Q: The target is a histidine kinase from Planctomycetaceae, possibly just one domain of it: MGFFDRFKSKPAAATVSSADSVARIMVVLECDGDQVLFILLADDGTINRMGTGTEDNREQGLFIGVIDTVAFVTVRSVCSPVLDDWIGGYGDPDAAGKRCKLLVGFQTSAGAELLSQWEYGTESKGPPAEVIAVVKRAVQATEDWYAEQKALSADG

The starting binder is a nanobody, numbered sequentially along its chain, as is the target: QVQLVESGGGLVQAGGSLRLSCAASGSIFGVKIMGWYRQAPGKQRELVAAIFSRRNINYADSVKGRFTISRDNAKNTVYLQMNSLKPGDTAVYYCNLLRYSLQGEGDYWGQGTQVTVSS

Structure prediction before any mutation:
Amino acid sequence: MGFFDRFKSKPAAATVSSADSVARIMVVLECDGDQVLFILLADDGTINRMGTGTEDNREQGLFIGVIDTVAFVTVRSVCSPVLDDWIGGYGDPDAAGKRCKLLVGFQTSAGAELLSQWEYGTESKGPPAEVIAVVKRAVQATEDWYAEQKALSADG
Amino acid sequence: QVQLVESGGGLVQAGGSLRLSCAASGSIFGVKIMGWYRQAPGKQRELVAAIFSRRNINYADSVKGRFTISRDNAKNTVYLQMNSLKPGDTAVYYCNLLRYSLQGEGDYWGQGTQVTVSS
């Protein structure tokens, strides 16, 4: 039951900002009830990607693979200490526009889960810039691989 | 743990309709694909329909144009509207949920609901 059990409280030293402690990074975006982006990157080269973050998802399925760790290290490198302040669940009571749910998750080498969860509207204040930076970098770091997978899928 | 509960099966005459429902319970973090498989006696289980999003749906060729899959994300529920039923559609129908998350893959199955189409 990971981080959500508030009485468990104080595992030693699990933080987003400790680069050696983060082994997996996950991004999930839903808008108006549709899954529009999924990225999973891990220190063993695991790479998963679905979607572009928009409702133009006509591609079938989720692409799953294993590559070198450059994409993972690149995304981990933008995880700043301020992200530790954003672990938890956050909702915008004044949400306007399309209703979106963003989850940015980290798993440490010891198996601890650190989740930054946001419910917001596209026409109102969204997640903080440092959370969005992880999302943008994850999209950027996986884009070439994703394009290659789509090209291979179109041939089969 | 994720549990899937199917409902809506039964006996129907050829040409008739049924609507199957499958509700998922439990904590579901990550991305998920929900769908329906079926298995007739003596045959292997086969995909009927799978839904990732409103715009990313797969159907088996044998059911295209007759069956419609949909989902209600707020209720974690997937539906299969089955129209123009044929005796060849007789099978046990199983709900499936594939989940991809920080913890890895999860593959969950319901207990199945019987659909019988009489001539």
């Amino acid at each position: 039951m990971g981080f959500f059990d508030r009485f468990k409280s104080k595992p030693a030293a699990a933080t987003v900002s400790s680069a050696d402690s983060v082994a997996r990074i996950m991004v999930v975006l839903e808008c108006d009830g549709d899954q529009v982006l999924f990225i999973l990157l891990a220190d063993d080269g695991t790479i998963n990607r679905m979607g572009t973050g928009t409702e133009d998802n006509r591609e079938q399925g989720l692409f799953i693979g294993v590559i070198d760790t450059v994409a993972f290290v690149t995304v981990r490198s933008v995880c700043s200490p301020v992200l530790d302040d954003w672990i938890g669940g956050y909702g915008d009571p004044d949400a306007a526009g399309k209703r979106c749910k963003l989850l940015v998750g980290f798993q440490t080498s010891a198996g601890a889960e650190l989740l930054s969860q946001w419910e917001y509207g596209t026409e109102s204040k969204g997640p903080p810039a440092e959370v969005i930076a992880v999302v943008k970098r994850a999209v950027q770091a996986t884009e070439d691989w994703y394009a290659e997978q789509k090209a291979l899928s179109a041939d089969g | 743990q994720v549990q899937l509960v199917e409902s809506g099966g039964g006996l129907v005459q050829a040409g008739g309709s049924l609507r199957l429902s499958c509700a998922a319970s439990g904590s579901i973090f990550g991305v998920k694909i929900m769908g329906w498989y079926r298995q007739a006696p003596g045959k292997q289980r086969e995909l009927v329909a799978a839904i990732f999003s409103r715009r990313n749906i797969n159907y088996a060729d044998s059911v295209k144009g007759r069956f419609t899959i949909s989902r209600d994300n707020a209720k974690n529920t997937v539906y299969l509207q089955m129209n123009s039923l044929k005796p060849g559609d007789t099978a046990v129908y199983y709900c499936n949920l594939l989940r991809y998350s920080l913890q890895g893959e999860g593959d969950y199955w319901g207990q199945g609901t019987q659909v019988t189409v009489s001539s």

What does the site look like?

A: It is mostly strands, where the target's nonpolar Met26, Phe38, Met50, Leu62 and Ile64 lie among polar residues such as Glu30 and Gln35, with acidic loops alongside. All three binder CDR loops make contact. The structures and outcomes here are all computed rather than measured.

Q: Does the V31L variant hold on to the target more tightly?

A: Seemingly yes, by a large predicted margin. In CDR1, Val31 rests against the target's Gln35 and Phe38. Leucine keeps both and also reaches Met50 and Leu62, probably filling a nonpolar hollow that valine leaves partly empty. This variant becomes the template, the best design so far, on which further changes are made.

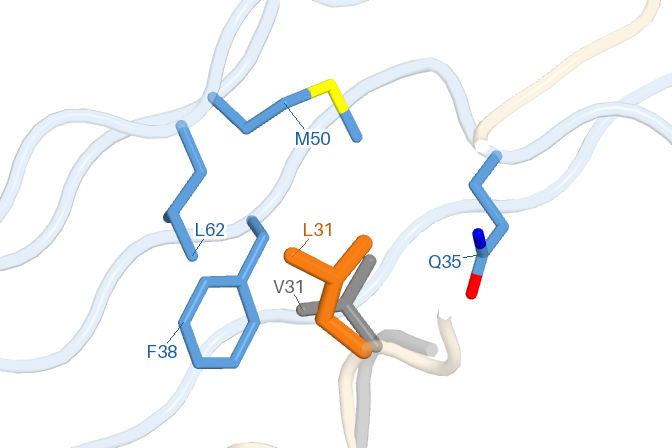
V31L is shown with the old side chain in gray, the new one in orange, and target Gln35, Phe38, Met50 and Leu62 in blue. Dashes in these pictures mark polar contacts in a single prediction; the text goes by what most predictions agree on, which may be fewer bonds.

Q: How does binding shift, if at all, with L31Y?

A: It shifts sharply downward in the prediction. The variant has no reliable pose, so its contacts are unknown. Tyrosine's ring may be too bulky for the space leucine fills. The template keeps Leu31.

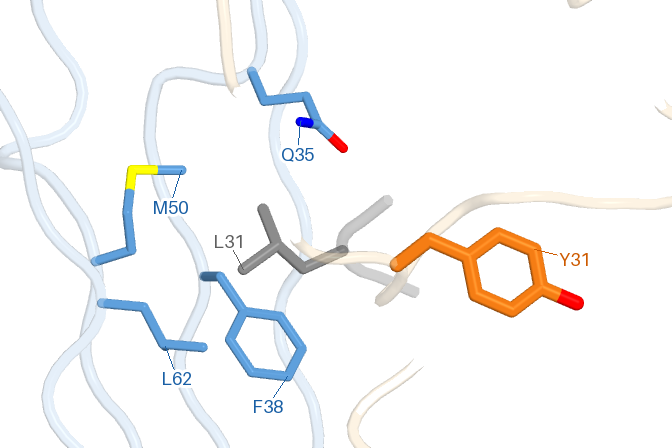
L31Y is overlaid on the template's pose beside target Gln35, Phe38, Met50 and Leu62.

Q: For L31E+N56K, which direction does binding take?

A: Downward: predicted binding deteriorates greatly, and the binder cannot be placed with confidence. Glutamate puts a charge where Leu31 meets nonpolar side chains, while lysine replaces CDR2's Asn56, which hydrogen-bonds to the backbone of target Gln60. Either could be responsible, and neither is kept.

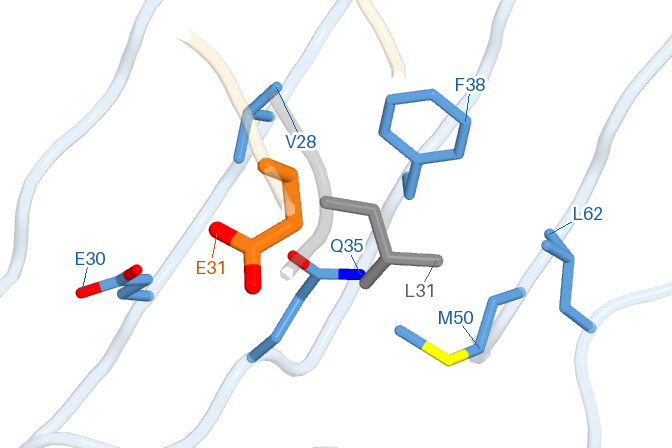
L31E is shown with target residues including Glu30, Phe38, Met50 and Leu62.

Q: Say what L31H does to the interaction.

A: It is predicted to loosen it severely, again leaving no dependable pose. Histidine's rigid, polar ring seems a poor substitute for leucine against the target's Phe38, Met50 and Leu62. The template stands.

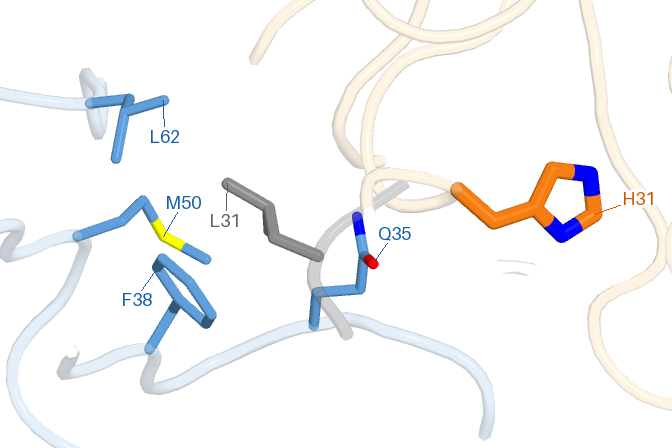
L31H is overlaid on the template's pose near target Gln35, Phe38, Met50 and Leu62.

Q: If we make N56L+L102Y, do we lose affinity?

A: Yes, predicted affinity falls steeply, and the pose is uncertain. Leucine at 56 cannot make asparagine's side-chain hydrogen bond. In CDR3, Leu102 nestles among target Arg24 to Met26, Gly105 to Gln107, and Glu113, where tyrosine might fit poorly. The effects cannot be separated, and both changes are dropped.

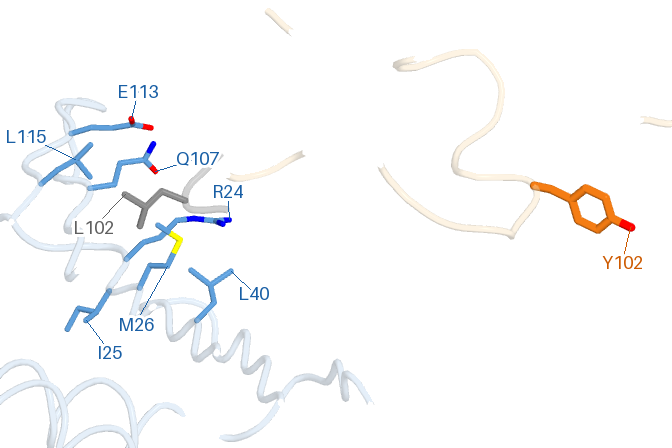
L102Y is overlaid on the template's pose among target Arg24, Met26, Gln107 and Glu113.

Q: Is binding diminished in the N56M variant?

A: No, it is predicted to stay about the same. Methionine trades the hydrogen bond to target Gln60's backbone for packing against that residue, which suggests the bond is dispensable. The template retains Asn56.

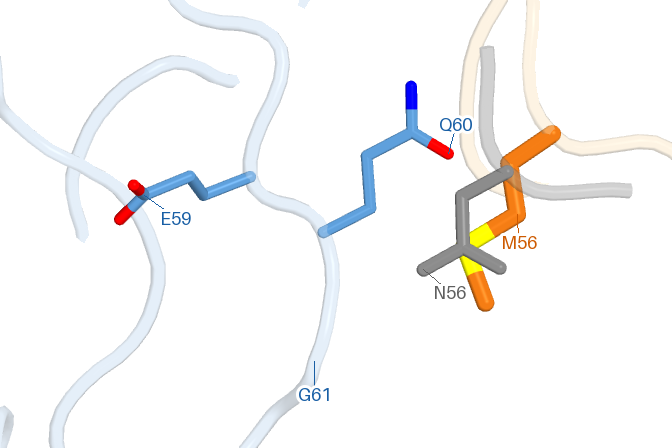
N56M is shown beside target Glu59, Gln60 and Gly61.

Q: Does F52I+R55D grip the target more tightly?

A: Seemingly yes; the modelled grip improves. In CDR2, Ile52 preserves phenylalanine's backbone hydrogen bond to target Gln35 and adds packing against Met50. The binder's Arg55 only grazes target Asp56 and Asn57, whereas aspartate forms a salt bridge with target Arg58. Either gain could matter, and both changes enter the template.

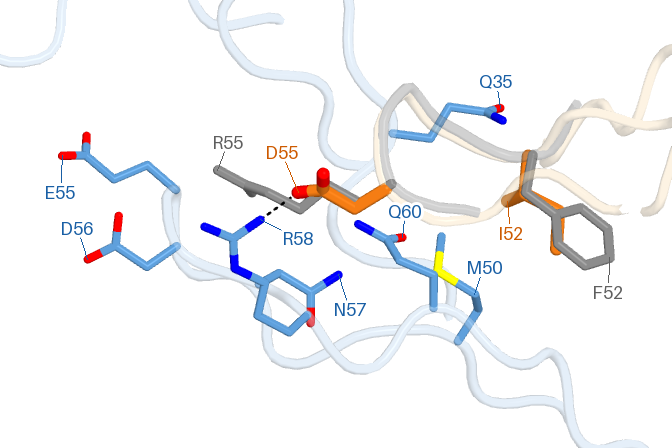
F52I+R55D is shown with target Gln35, Met50, Asp56, Asn57 and Arg58.

Q: Can you tell me how binding shifts, if at all, with S53T+D55R?

A: It shifts upward in the prediction. Ser53 hydrogen-bonds to target Gln60, while threonine, with its extra methyl group, leans on Met50 instead. The restored Arg55 gives up the salt bridge, but bonds to the backbone of target Glu55 and lies against Asn57. Better cover of Met50 is a plausible reason, though not an isolated one. The template takes both changes.

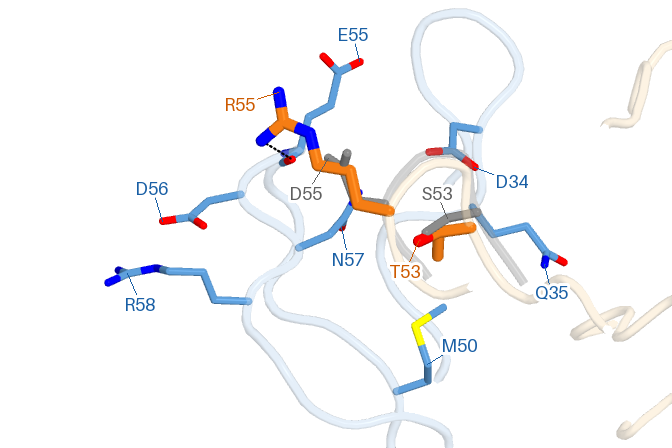
S53T+D55R is shown with target Met50, Glu55, Asn57 and Arg58.

Q: For L31S+N56L, indicate the direction of any change in binding.

A: Downward: computed binding deteriorates greatly. Ser31 hydrogen-bonds to target Gln35 and still touches Phe38, but no longer reaches Met50 or Leu62. Leu56 settles against target Met50, Gln60 and Gly61, where asparagine makes little contact. The binder's Gly30 gains a backbone bond to Gln35, yet its Lys32 and Ile52 lose theirs, and Lys32 loses its salt bridge to target Glu30. The pair seems to unsettle its neighbours and is not kept.

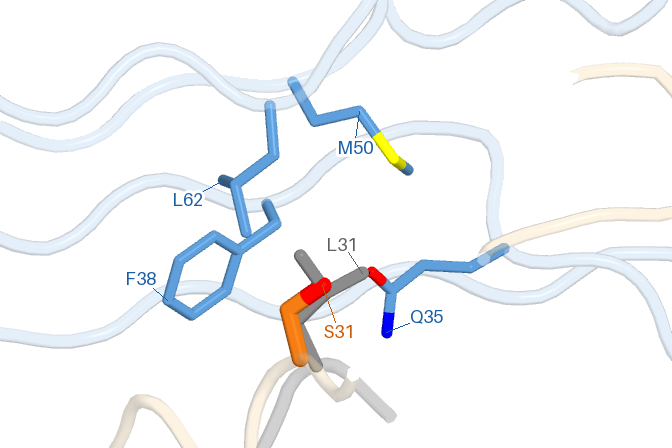
L31S is shown with target Gln35, Phe38, Met50 and Leu62.

Q: What does G30Y+N56Y do to the interaction?

A: It loosens the predicted interaction drastically, and no trustworthy pose emerges. In the template, Gly30 just brushes target Met26, Val28, Gln35 and Phe38, and Asn56 skims the target loop from Glu59 to Gly61. Light contact need not mean room for a ring, so crowding at either position is possible. The template is unchanged.

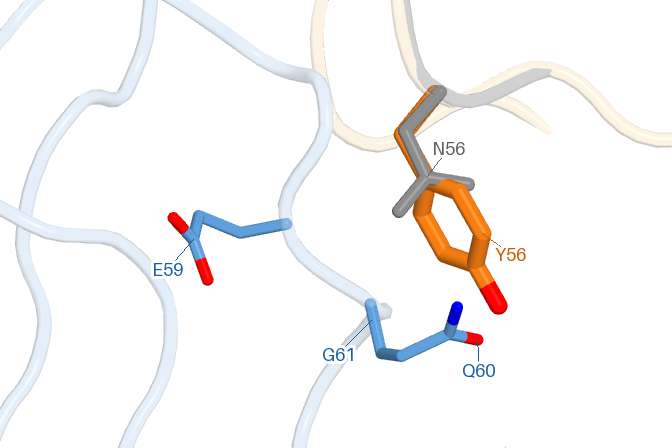
N56Y is overlaid on the template's pose beside target Glu59, Gln60 and Gly61.

Q: If we make Y100N, do we lose affinity?

A: Yes, expected affinity falls a long way. CDR3's Tyr100 covers target Phe38, Leu62 and Ile64. Asparagine keeps Phe38 and hydrogen-bonds to target Asn48, while the binder's Leu31 slips away from Gln35 and Met50. A small polar group probably suits this greasy patch poorly, so Tyr100 stays.

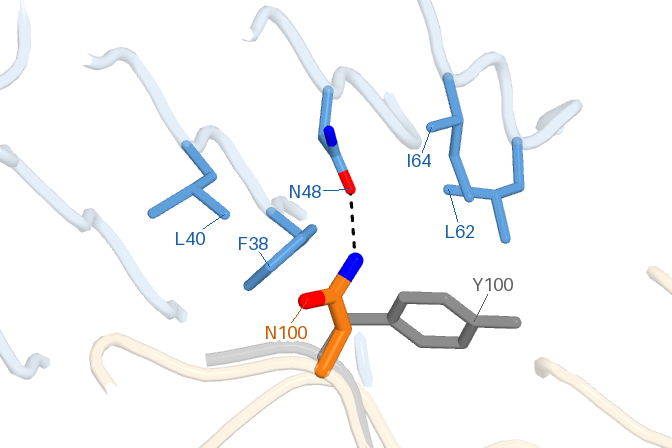
Y100N is shown with target Phe38, Asn48, Leu62 and Ile64.

Q: Is binding diminished with T53P?

A: Yes, it is predicted to be greatly diminished. Proline still touches target Met50, but the binder's Ile52 loses its backbone hydrogen bond to Gln35, and its Arg54 loses hydrogen bonds to target Asp32 and Asp34. Proline's constrained backbone likely distorts CDR2. The template keeps Thr53.

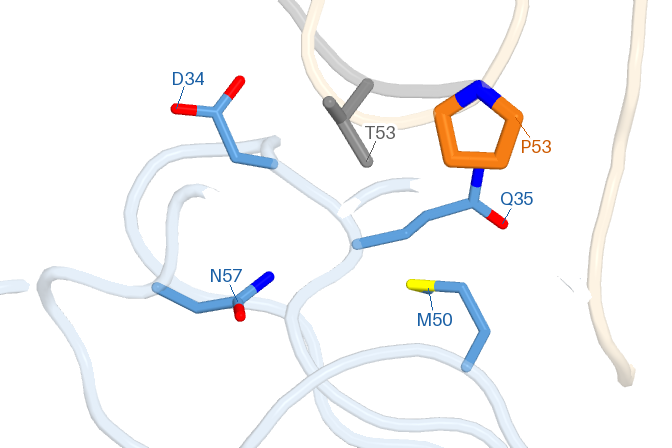
T53P is shown with target Asp34, Gln35, Met50 and Asn57.

Q: Does the I52H variant hold on more tightly?

A: Seemingly not; its predicted grip loosens. Histidine keeps the backbone bond to target Gln35 but loses isoleucine's contact with Met50. A branched aliphatic side chain may meet that methionine better than a flat ring does. Ile52 remains.

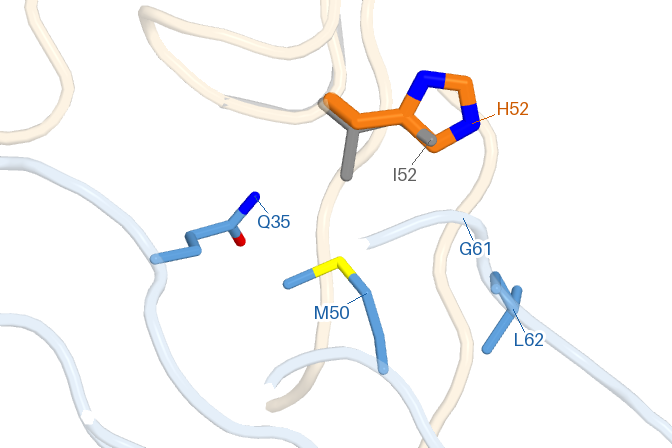
I52H is shown with target Gln35, Met50, Gly61 and Leu62.

Q: How does binding shift, if at all, with R55W+Y100W?

A: It shifts far downward in the prediction. Trp55 exchanges arginine's contacts with target Glu55 and Asn57 for packing against Arg58 and Gln60. Trp100 holds target Phe38 and Leu62 but loses Ile64. The binder's Asn56 gains contact with Gln60, while its Thr53 leaves Met50 and its Arg54 loses hydrogen bonds to Asp32 and Asp34. One or both bulky rings may displace CDR2, and neither is kept.

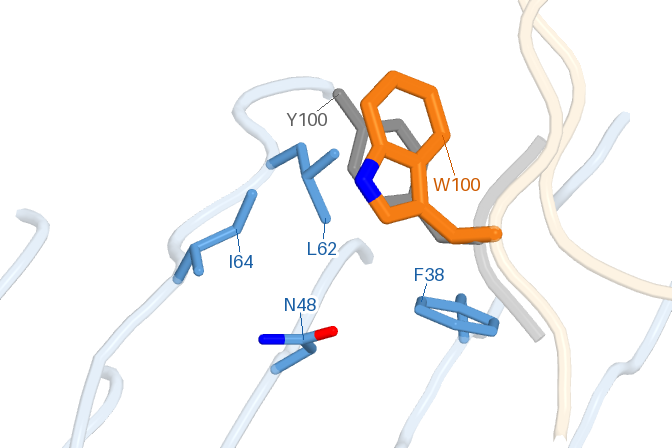
Y100W is shown with target Phe38, Asn48, Leu62 and Ile64.

Q: For Y100I+Q103A, which way does binding move?

A: No clear movement is predicted. Of tyrosine's target partners, Ile100 retains only Phe38. Ala103 gives up glutamine's hydrogen bond and packing with target Glu113. The binder's Arg55 gains a bond to the backbone of target Asp56, perhaps compensating. The template stays as it is.

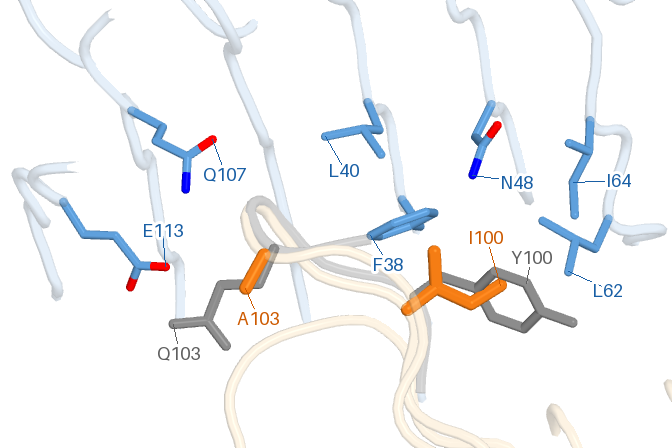
Y100I+Q103A is shown with target Phe38, Leu62, Ile64, Gln107 and Glu113.

Q: Say what Y100I alone does to the interaction.

A: Nothing notable; the modelled interaction holds. Like asparagine, isoleucine keeps target Phe38 and loses Leu62 and Ile64, yet it fares much better, so nonpolar character seems to matter more than reach. The result also suggests that Q103A costs little. The template retains Tyr100.

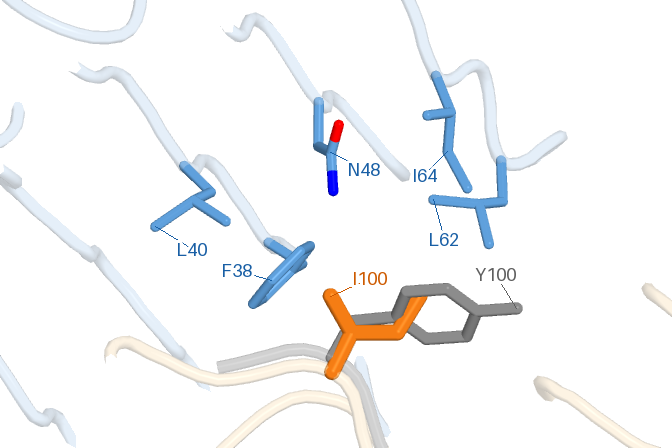
Y100I is shown with target Phe38, Leu40, Leu62 and Ile64.

Q: If we make G30M, do we lose affinity?

A: Yes, predicted affinity drops heavily, with no reliable pose to show why. Glycine may be needed because there is little room beside target Met26, Val28 and Phe38, or because CDR1 relies on its backbone flexibility. Gly30 stays.

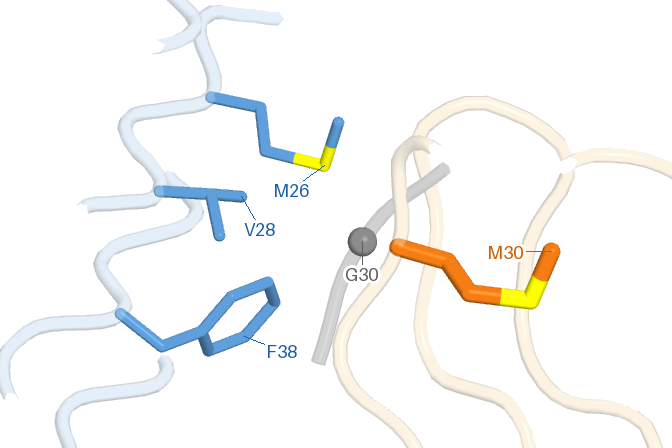
G30M is shown with target Met26, Val28 and Phe38.

Q: Is binding diminished in the R54K+L102F variant?

A: No, computed binding is essentially undiminished. Lys54 keeps arginine's hydrogen bonds to target Asp32 and Asp34, though not the Asp34 salt bridge. Phe102 preserves leucine's packing partners and its backbone bond to target Arg24, while the binder's Gln103 stops resting against Glu113. With no clear gain, the template stands.

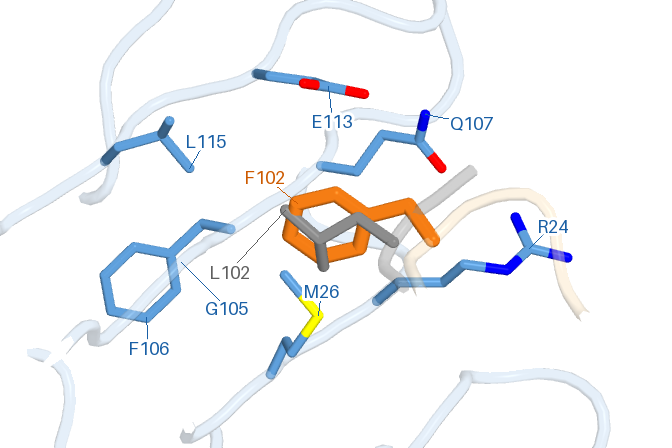
L102F is shown among target Arg24, Met26, Phe106, Gln107 and Glu113.

Q: Which design comes out best overall?

A: The one carrying V31L+F52I+S53T, with position 55 back at arginine. It is predicted to bind far better than the starting design, with a confidently modelled interface. Its sequence is: QVQLVESGGGLVQAGGSLRLSCAASGSIFGLKIMGWYRQAPGKQRELVAAIITRRNINYADSVKGRFTISRDNAKNTVYLQMNSLKPGDTAVYYCNLLRYSLQGEGDYWGQGTQVTVSS

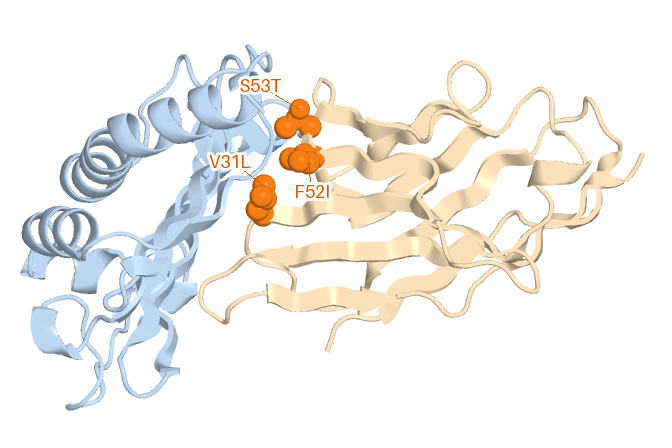
The whole complex is shown with the target in pale blue, the binder in pale orange, and the V31L+F52I+S53T side chains as orange spheres.

Q: What does this target want from a binder?

A: The predictions favor snug nonpolar cover of the target's Phe38, Met50 and Leu62. On the binder, that means leucine at 31 above all, supported by isoleucine at 52, probably threonine at 53, and tyrosine or isoleucine at 100. Leucine at 102 fills a further patch around target Met26, where phenylalanine also appears acceptable.

Around that core, they favor intact backbone hydrogen bonds from binder positions 32, 52 and 54 to target Gln35 and Asp34, with basic side chains at 32, 54 and 55 facing acidic target residues. They disfavor polar, charged or aromatic replacements for Leu31, bulk in place of Gly30, histidine at 52, proline at 53, asparagine at 100, and tryptophans at 55 and 100 together. New contacts seem to help only when the existing backbone bonds survive.